# Mutating a helical minibinder against a MarR family regulator

The binder covers a largely hydrophobic surface of a MarR family transcriptional regulator from a Candidatus Lokiarchaeota archaeon. Target helices and a short loop form this surface, with charged side chains along its edge.

Target sequence: MSMIEFDPEIRKIEEDVVDFLIDSQILFGEKHSSALILSRFITRKDLTQAKLRELTEMSPGTISQELNSLVERGMITEKARSPRGEITYTMDSIINCLTTSFYHSIKDYLKYEKEFKQMRKDLEDYREEFKDQDAYEQIYNLIMIYLRFFPITEKVLEMLNKKQQELENKMN

Starting binder, 82 residues: MSEIEKKTIRMLLSPLLIYALLIIASNIEDAKAAGDKKKEKKAQKRFADVLAFLNEVQTNPDLDLEKAIERLERIVEEMMAD

Backbone model:
Amino acid sequence: MSMIEFDPEIRKIEEDVVDFLIDSQILFGEKHSSALILSRFITRKDLTQAKLRELTEMSPGTISQELNSLVERGMITEKARSPRGEITYTMDSIINCLTTSFYHSIKDYLKYEKEFKQMRKDLEDYREEFKDQDAYEQIYNLIMIYLRFFPITEKVLEMLNKKQQELENKMN
Amino acid sequence: MSEIEKKTIRMLLSPLLIYALLIIASNIEDAKAAGDKKKEKKAQKRFADVLAFLNEVQTNPDLDLEKAIERLERIVEEMMAD
Repeated sequence: MSMIEFDPEIRKIEEDVVDFLIDSQILFGEKHSSALILSRFITRKDLTQAKLRELTEMSPGTISQELNSLVERGMITEKARSPRGEITYTMDSIINCLTTSFYHSIKDYLKYEKEFKQMRKDLEDYREEFKDQDAYEQIYNLIMIYLRFFPITEKVLEMLNKKQQELENKMN
Repeated sequence: MSEIEKKTIRMLLSPLLIYALLIIASNIEDAKAAGDKKKEKKAQKRFADVLAFLNEVQTNPDLDLEKAIERLERIVEEMMAD
């Protein structure tokens, strides 16, 4: 599986999968460099920094920073370390990666639910004074849209966390 | 509904539907492993329905987005009740 990289036809399929992962917005809250690296782990599972440089054309510093961040977030783990110190990283669970990415993408949104409710209240308190201004109505409507999506997002995240926990229990 | 509001709603709907599909796919595999054909068929139908809905969200510029939000709310509630 990890040896597919040298067949041109298979490499084209791999690139199409990576392009799909980026374009589908499944990693919508990840910055571009992180999304590219995660997409490579989804298609290759096991990677070194040297292979990531080859596949992504990113600088060693950028890759090192992103790998450290992804390990800290629990999305990849160190699988092996060579005697010369080269680390092979692995993505053990695609669903854990996607759950963590989803939470990361929405965490500021979820963190601010109380603040959005307060902004709604403040805007309602000033409604009669400013209701005729276009900016007021657009800001108010956007806040209401986000507030409507909070409970939906929380429920989806709850179901993803439950699936992740079930997978962890099966592995034990 | 302004164009910015429409764009915001579509931006929020699509990822939630994609993640719902991942959950349903996991439910299909769980039902197969348990040998529960009734749950398996129910989850397969829900997968097809939600996939068609995602395609409509992504490709239909005339989609009634208020009704789309209501439909997502119902889907999520039904999934939580399972």

Binder helix 1 runs along the surface from target Q138 to K163, while helix 3 lies beside the stretch from target R148 to M159. All structures and binding effects here are computed, and only experiments could confirm them. Mutations are always in the binder, and each mutant is built on and compared with the best design so far.

## L13F and I69R

Together, L13F and I69R are predicted to weaken binding greatly. Both positions still touch target F149, but R69 replaces a nonpolar contact with target R148 with a nearby like charge, and binder E73 loses its salt bridge to R148. Repulsion is a plausible cause, although the bulkier F13 may contribute. The starting design stays.

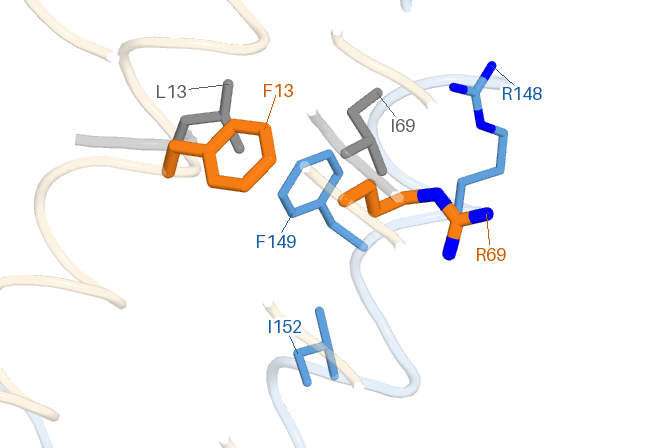
I69R and L13F near target R148, F149 and I152, with old side chains gray, new ones orange and target residues blue. In every panel, a dashed line is a polar contact in that particular model; only those that persist from model to model count as bonds in the text.

## S26D

S26D is predicted to be neutral. In helix 1, serine's hydrogen bond to target K163 becomes a salt bridge, apparently an even exchange. The mutation is not kept.

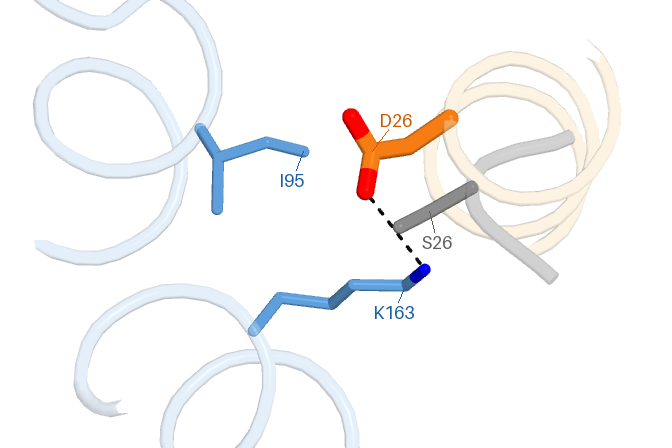
S26D with target I95 and K163.

## L13I and S26G

The L13I and S26G mutant ranks about level with the start and is set aside. I13 meets target F149 as leucine does, while G26 gives up the hydrogen bond to target K163 and most of that contact. The bond appears dispensable.

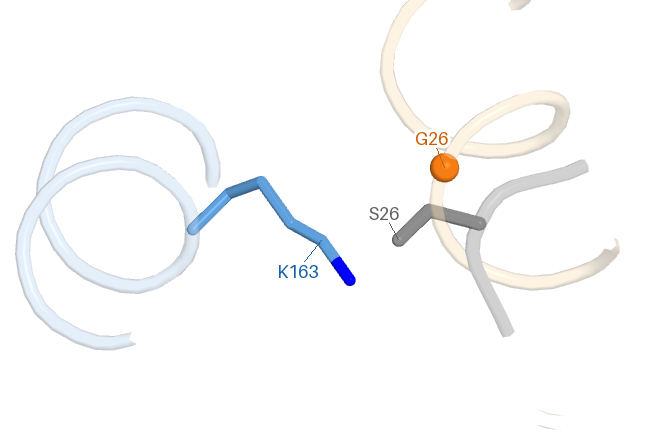
S26G beside target K163.

## T8V

No appreciable change in binding is predicted for T8V. Valine has nearly the shape of threonine and rests against the same target residues, L142 and Y146, so the hydroxyl seems to matter little. T8 stays.

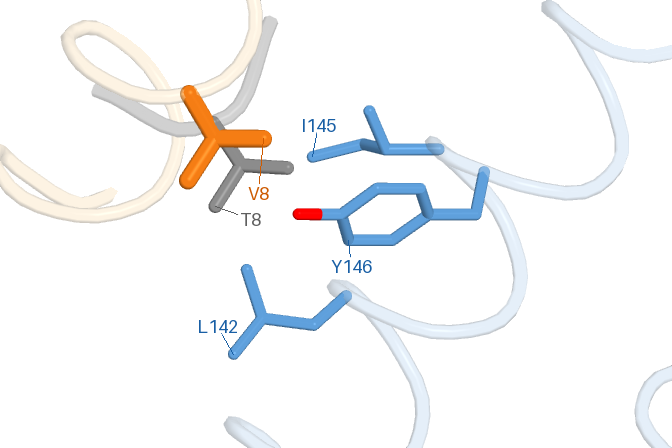
T8V with target L142, I145 and Y146.

## P15R

P15R is predicted to strengthen binding. Proline in helix 1 touches only target F28; arginine retains that contact and reaches Q25 in the same loop, forming a hydrogen bond. Nearby contacts shift, with binder Y19 leaving target L98 and L160 and meeting F28. The gain could come from longer reach or from removing a proline from the helix. This becomes the best design so far.

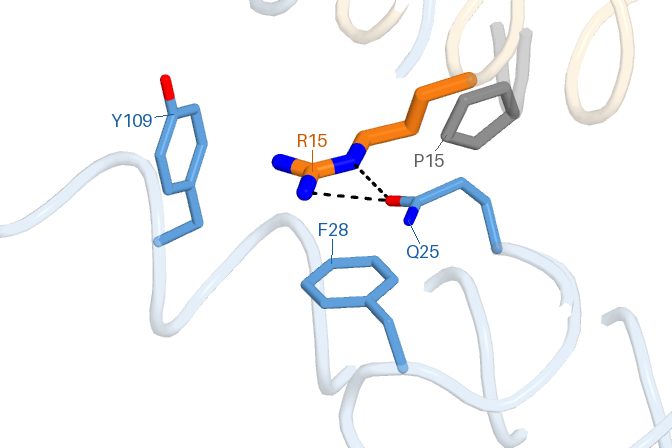
P15R with target Q25, F28 and Y109.

## Y19K and I69V

Combining Y19K with I69V is computed to be highly unfavorable. K19 loses target F28 and puts a charge among target F102, I106 and V156, where shedding water is probably costly. The smaller V69 still touches target R148 and F149, though its share of the loss cannot be separated. Both are dropped.

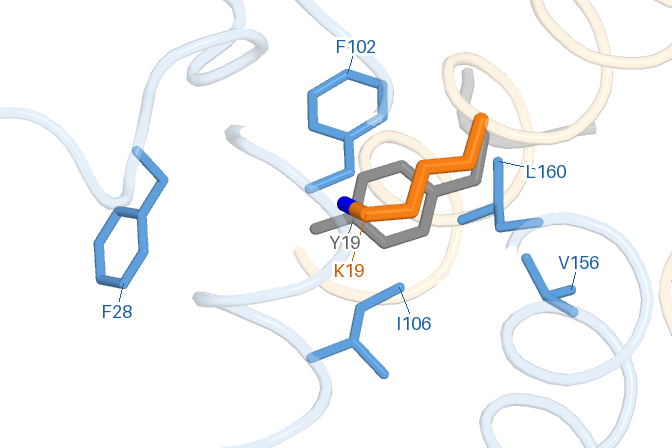
Y19K among target F28, F102, I106, V156 and L160.

## E5N and E29P

E5N with E29P is predicted to impair binding. Early in helix 1, N5 hydrogen-bonds to target Q138 instead of N141 and remains against I145. Farther along, P29 loses glutamate's contact with target I95 and may distort the helix, since proline has no backbone amide hydrogen to donate. Either could be responsible, and neither is kept.

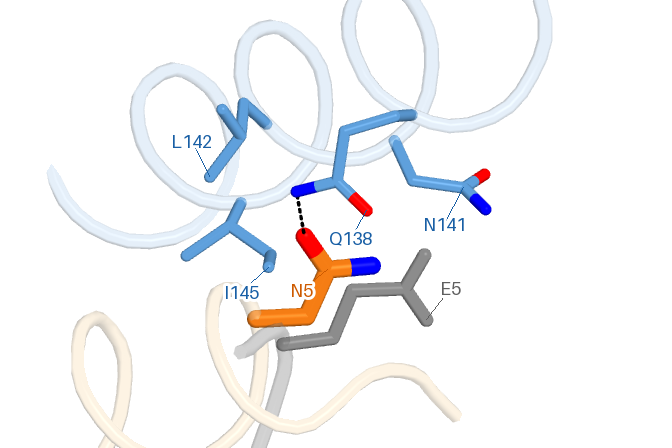
E5N with target Q138, N141, L142 and I145.

## I23F and A25I

This mutant, carrying I23F and A25I, ranks far lower. F23 keeps target M159 but loses L160. I25 leans on target I95, which alanine only grazes, while binder V22's predecessor L22 loses target I95 and T99, and binder R15 loses its bond to target Q25. The added bulk may keep helix 1 from seating properly. P15R alone remains the best design so far.

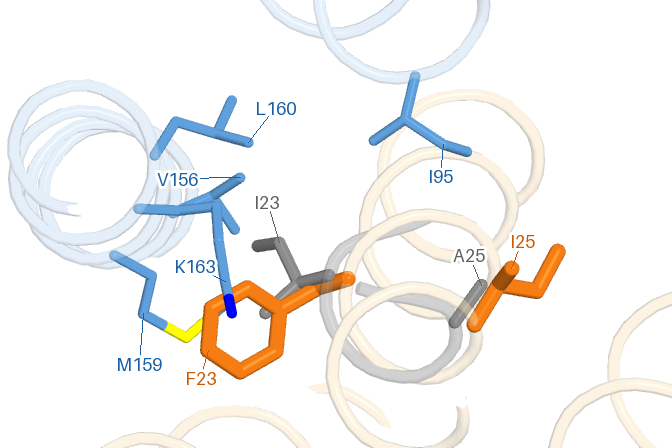
I23F and A25I with target I95, V156, M159, L160 and K163.

## E66Q

Predicted binding is essentially unchanged by E66Q. Removing this helix 3 charge breaks a salt bridge with target R148, suggesting that the pair contributes little. E66 stays.

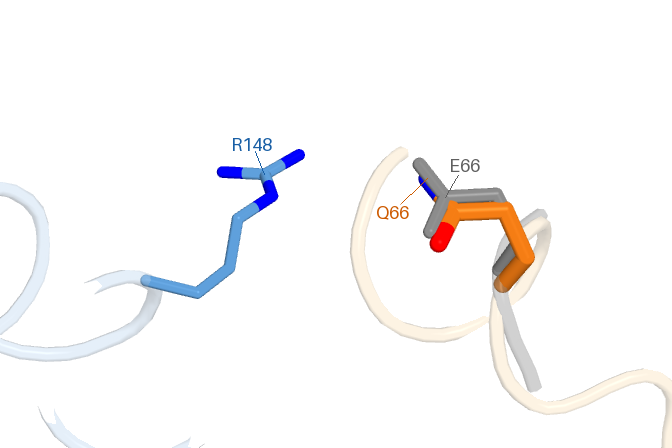
E66Q beside target R148.

## Y19V and L22V

Y19V and L22V together are predicted to improve binding. V19 keeps tyrosine's contacts with target F28, F102, I106 and V156 and adds L160. V22 gives up target I95 and T99 but holds L98 and F102. Smaller nonpolar side chains may let helix 1 settle more snugly, although neither mutation is tested alone. Both join P15R in the best design so far.

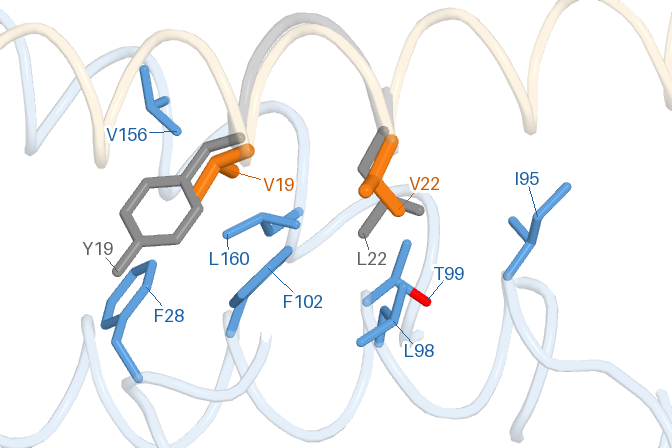
Y19V and L22V with target F28, I95, L98, T99, F102, V156 and L160.

## T8S and I23T

The T8S and I23T pair is predicted to be neutral and is not adopted. S8 loses target Y146 and scarcely reaches L142, while T23 moves from target M159 and L160 to K163. The contacts do not explain why these losses cost so little. They do suggest that losing L160 is not enough to account for the I23F and A25I result.

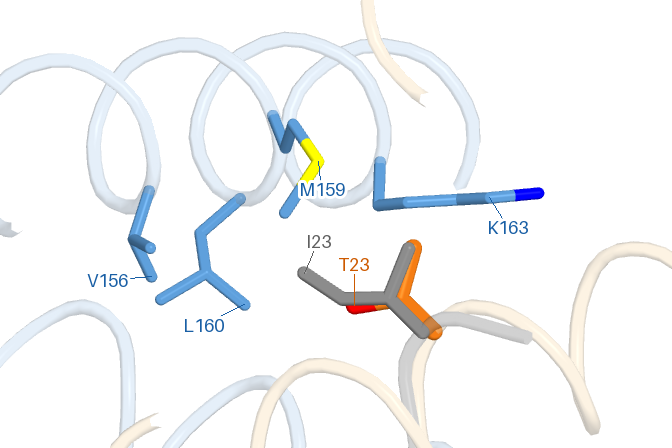
I23T with target V156, M159, L160 and K163.

## E77D and M79I

With E77D and M79I, the ranking hardly moves. Both helix 3 mutations conserve the chemistry: D77 still forms a salt bridge with target K155, and I79 still touches target M159. Binder R15 loses its bond to target Q25 without evident cost. Neither mutation is carried forward.

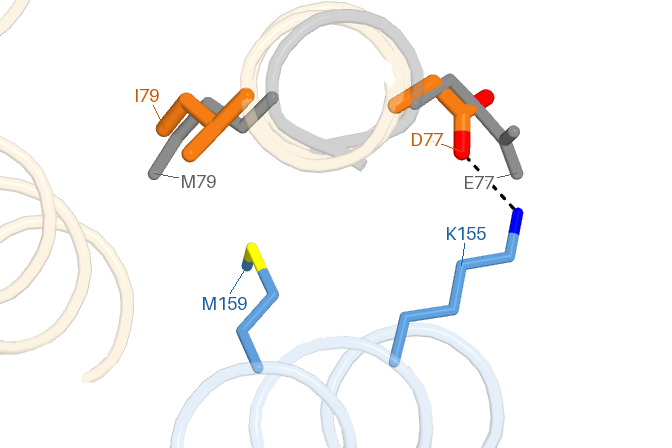
E77D and M79I with target K155 and M159.

## R15K and N55A

R15K plus N55A is computed to have little effect on binding. Lysine keeps target F28 but lacks the bond to Q25, so that bond is unlikely to be the main benefit of P15R. Position 55, in helix 2, has no consistent target contact with either side chain. R15 and N55 stay.

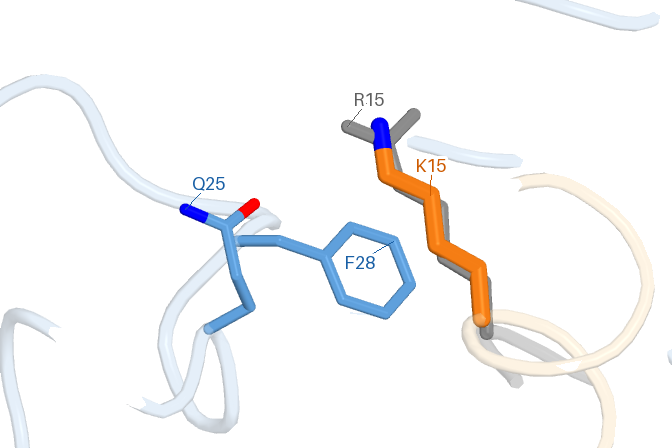
R15K with target Q25 and F28.

## L12I and M80Y

Introducing L12I and M80Y leaves predicted binding about the same. I12 preserves the contacts with target Y146 and F149. Near the end of helix 3, Y80 gains a hydrogen bond to target E158 and keeps M159 but loses K155, changes that may offset each other. The pair is not retained.

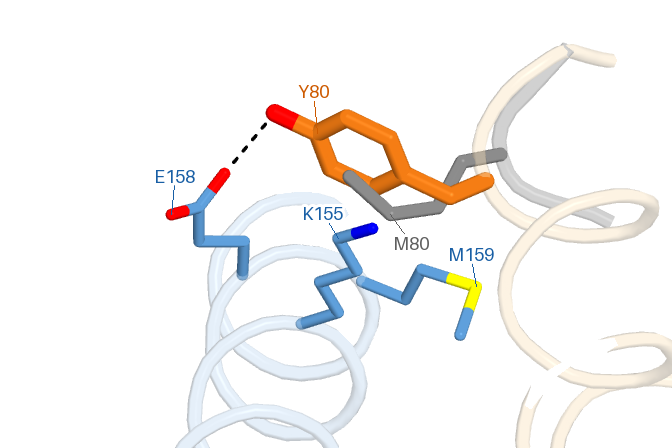
M80Y with target K155, E158 and M159.

## V19Q and E66D

The V19Q and E66D mutant ranks alongside the best design so far without replacing it. Q19 keeps only target F102 and I106, and the shorter D66 no longer reaches target R148. Binder M11 and R15 pick up contact with target Q25, perhaps compensating. An uncharged polar residue appears tolerable at position 19, which fits the idea that lysine's charge is the difficulty there.

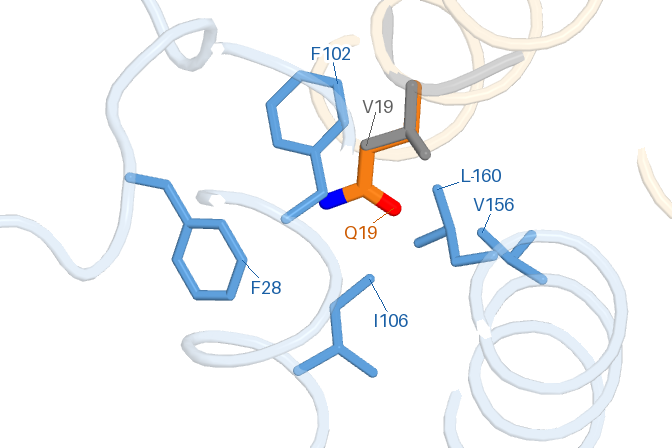
V19Q among target F28, F102, I106, V156 and L160.

## M79E

M79E is predicted to be neutral and is not kept. Glutamate touches target M159 as methionine does, presumably through its nonpolar stem, with the charge free to face solvent.

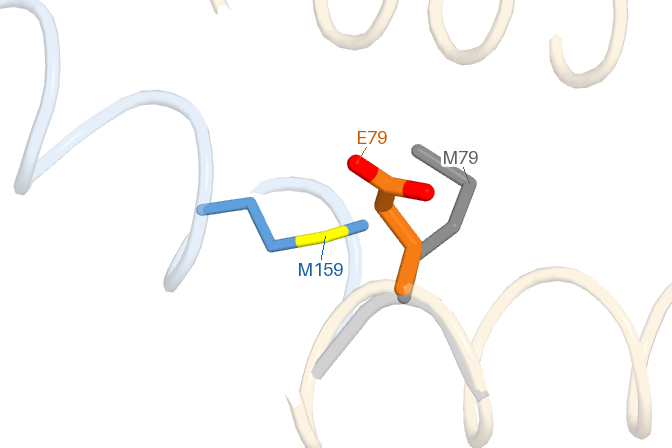
M79E beside target M159.

## The resulting design

The best design overall carries P15R, Y19V and L22V. It ranks far higher than the start, and its interface is predicted with confidence.

Final binder: MSEIEKKTIRMLLSRLLIVALVIIASNIEDAKAAGDKKKEKKAQKRFADVLAFLNEVQTNPDLDLEKAIERLERIVEEMMAD

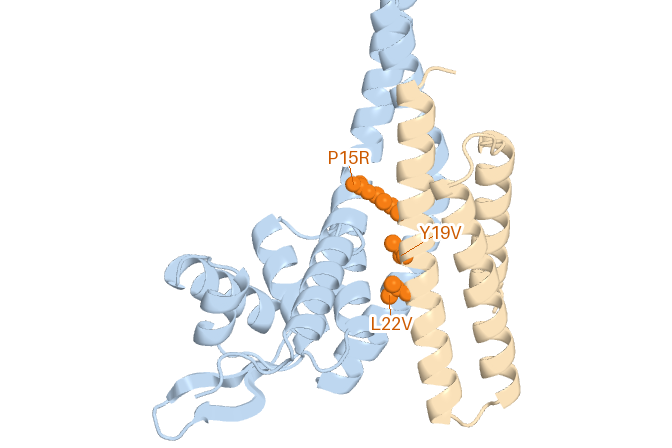
The final complex, with the target pale blue, the binder pale orange and side chains that differ from the start as orange spheres.

## What this target wants from a binder

The predictions favor a nonpolar face on helix 1. Binder I9, L12, L13 and L16 surround target F149, supported by I69 from helix 3, while V19 and V22 cover the patch around target F102. Aliphatic side chains suit these positions, with valines at 19 and 22 favored as a pair. At position 15, a long arginine or lysine against target F28 is preferred to proline.

Polar contacts along the edge look more forgiving. Acidic residues complement target R148, K155 and K163, but losing the salt bridge at binder 66 or adding one at 26 changes little. Positions 8, 79 and 80 also accept the alternatives tried.

The predictions argue against positive charge at binder 19 or 69, extra bulk at 13, 23 and 25, and proline at 29. Each warning comes from a double mutant, so the partners I69V and E5N also remain suspect.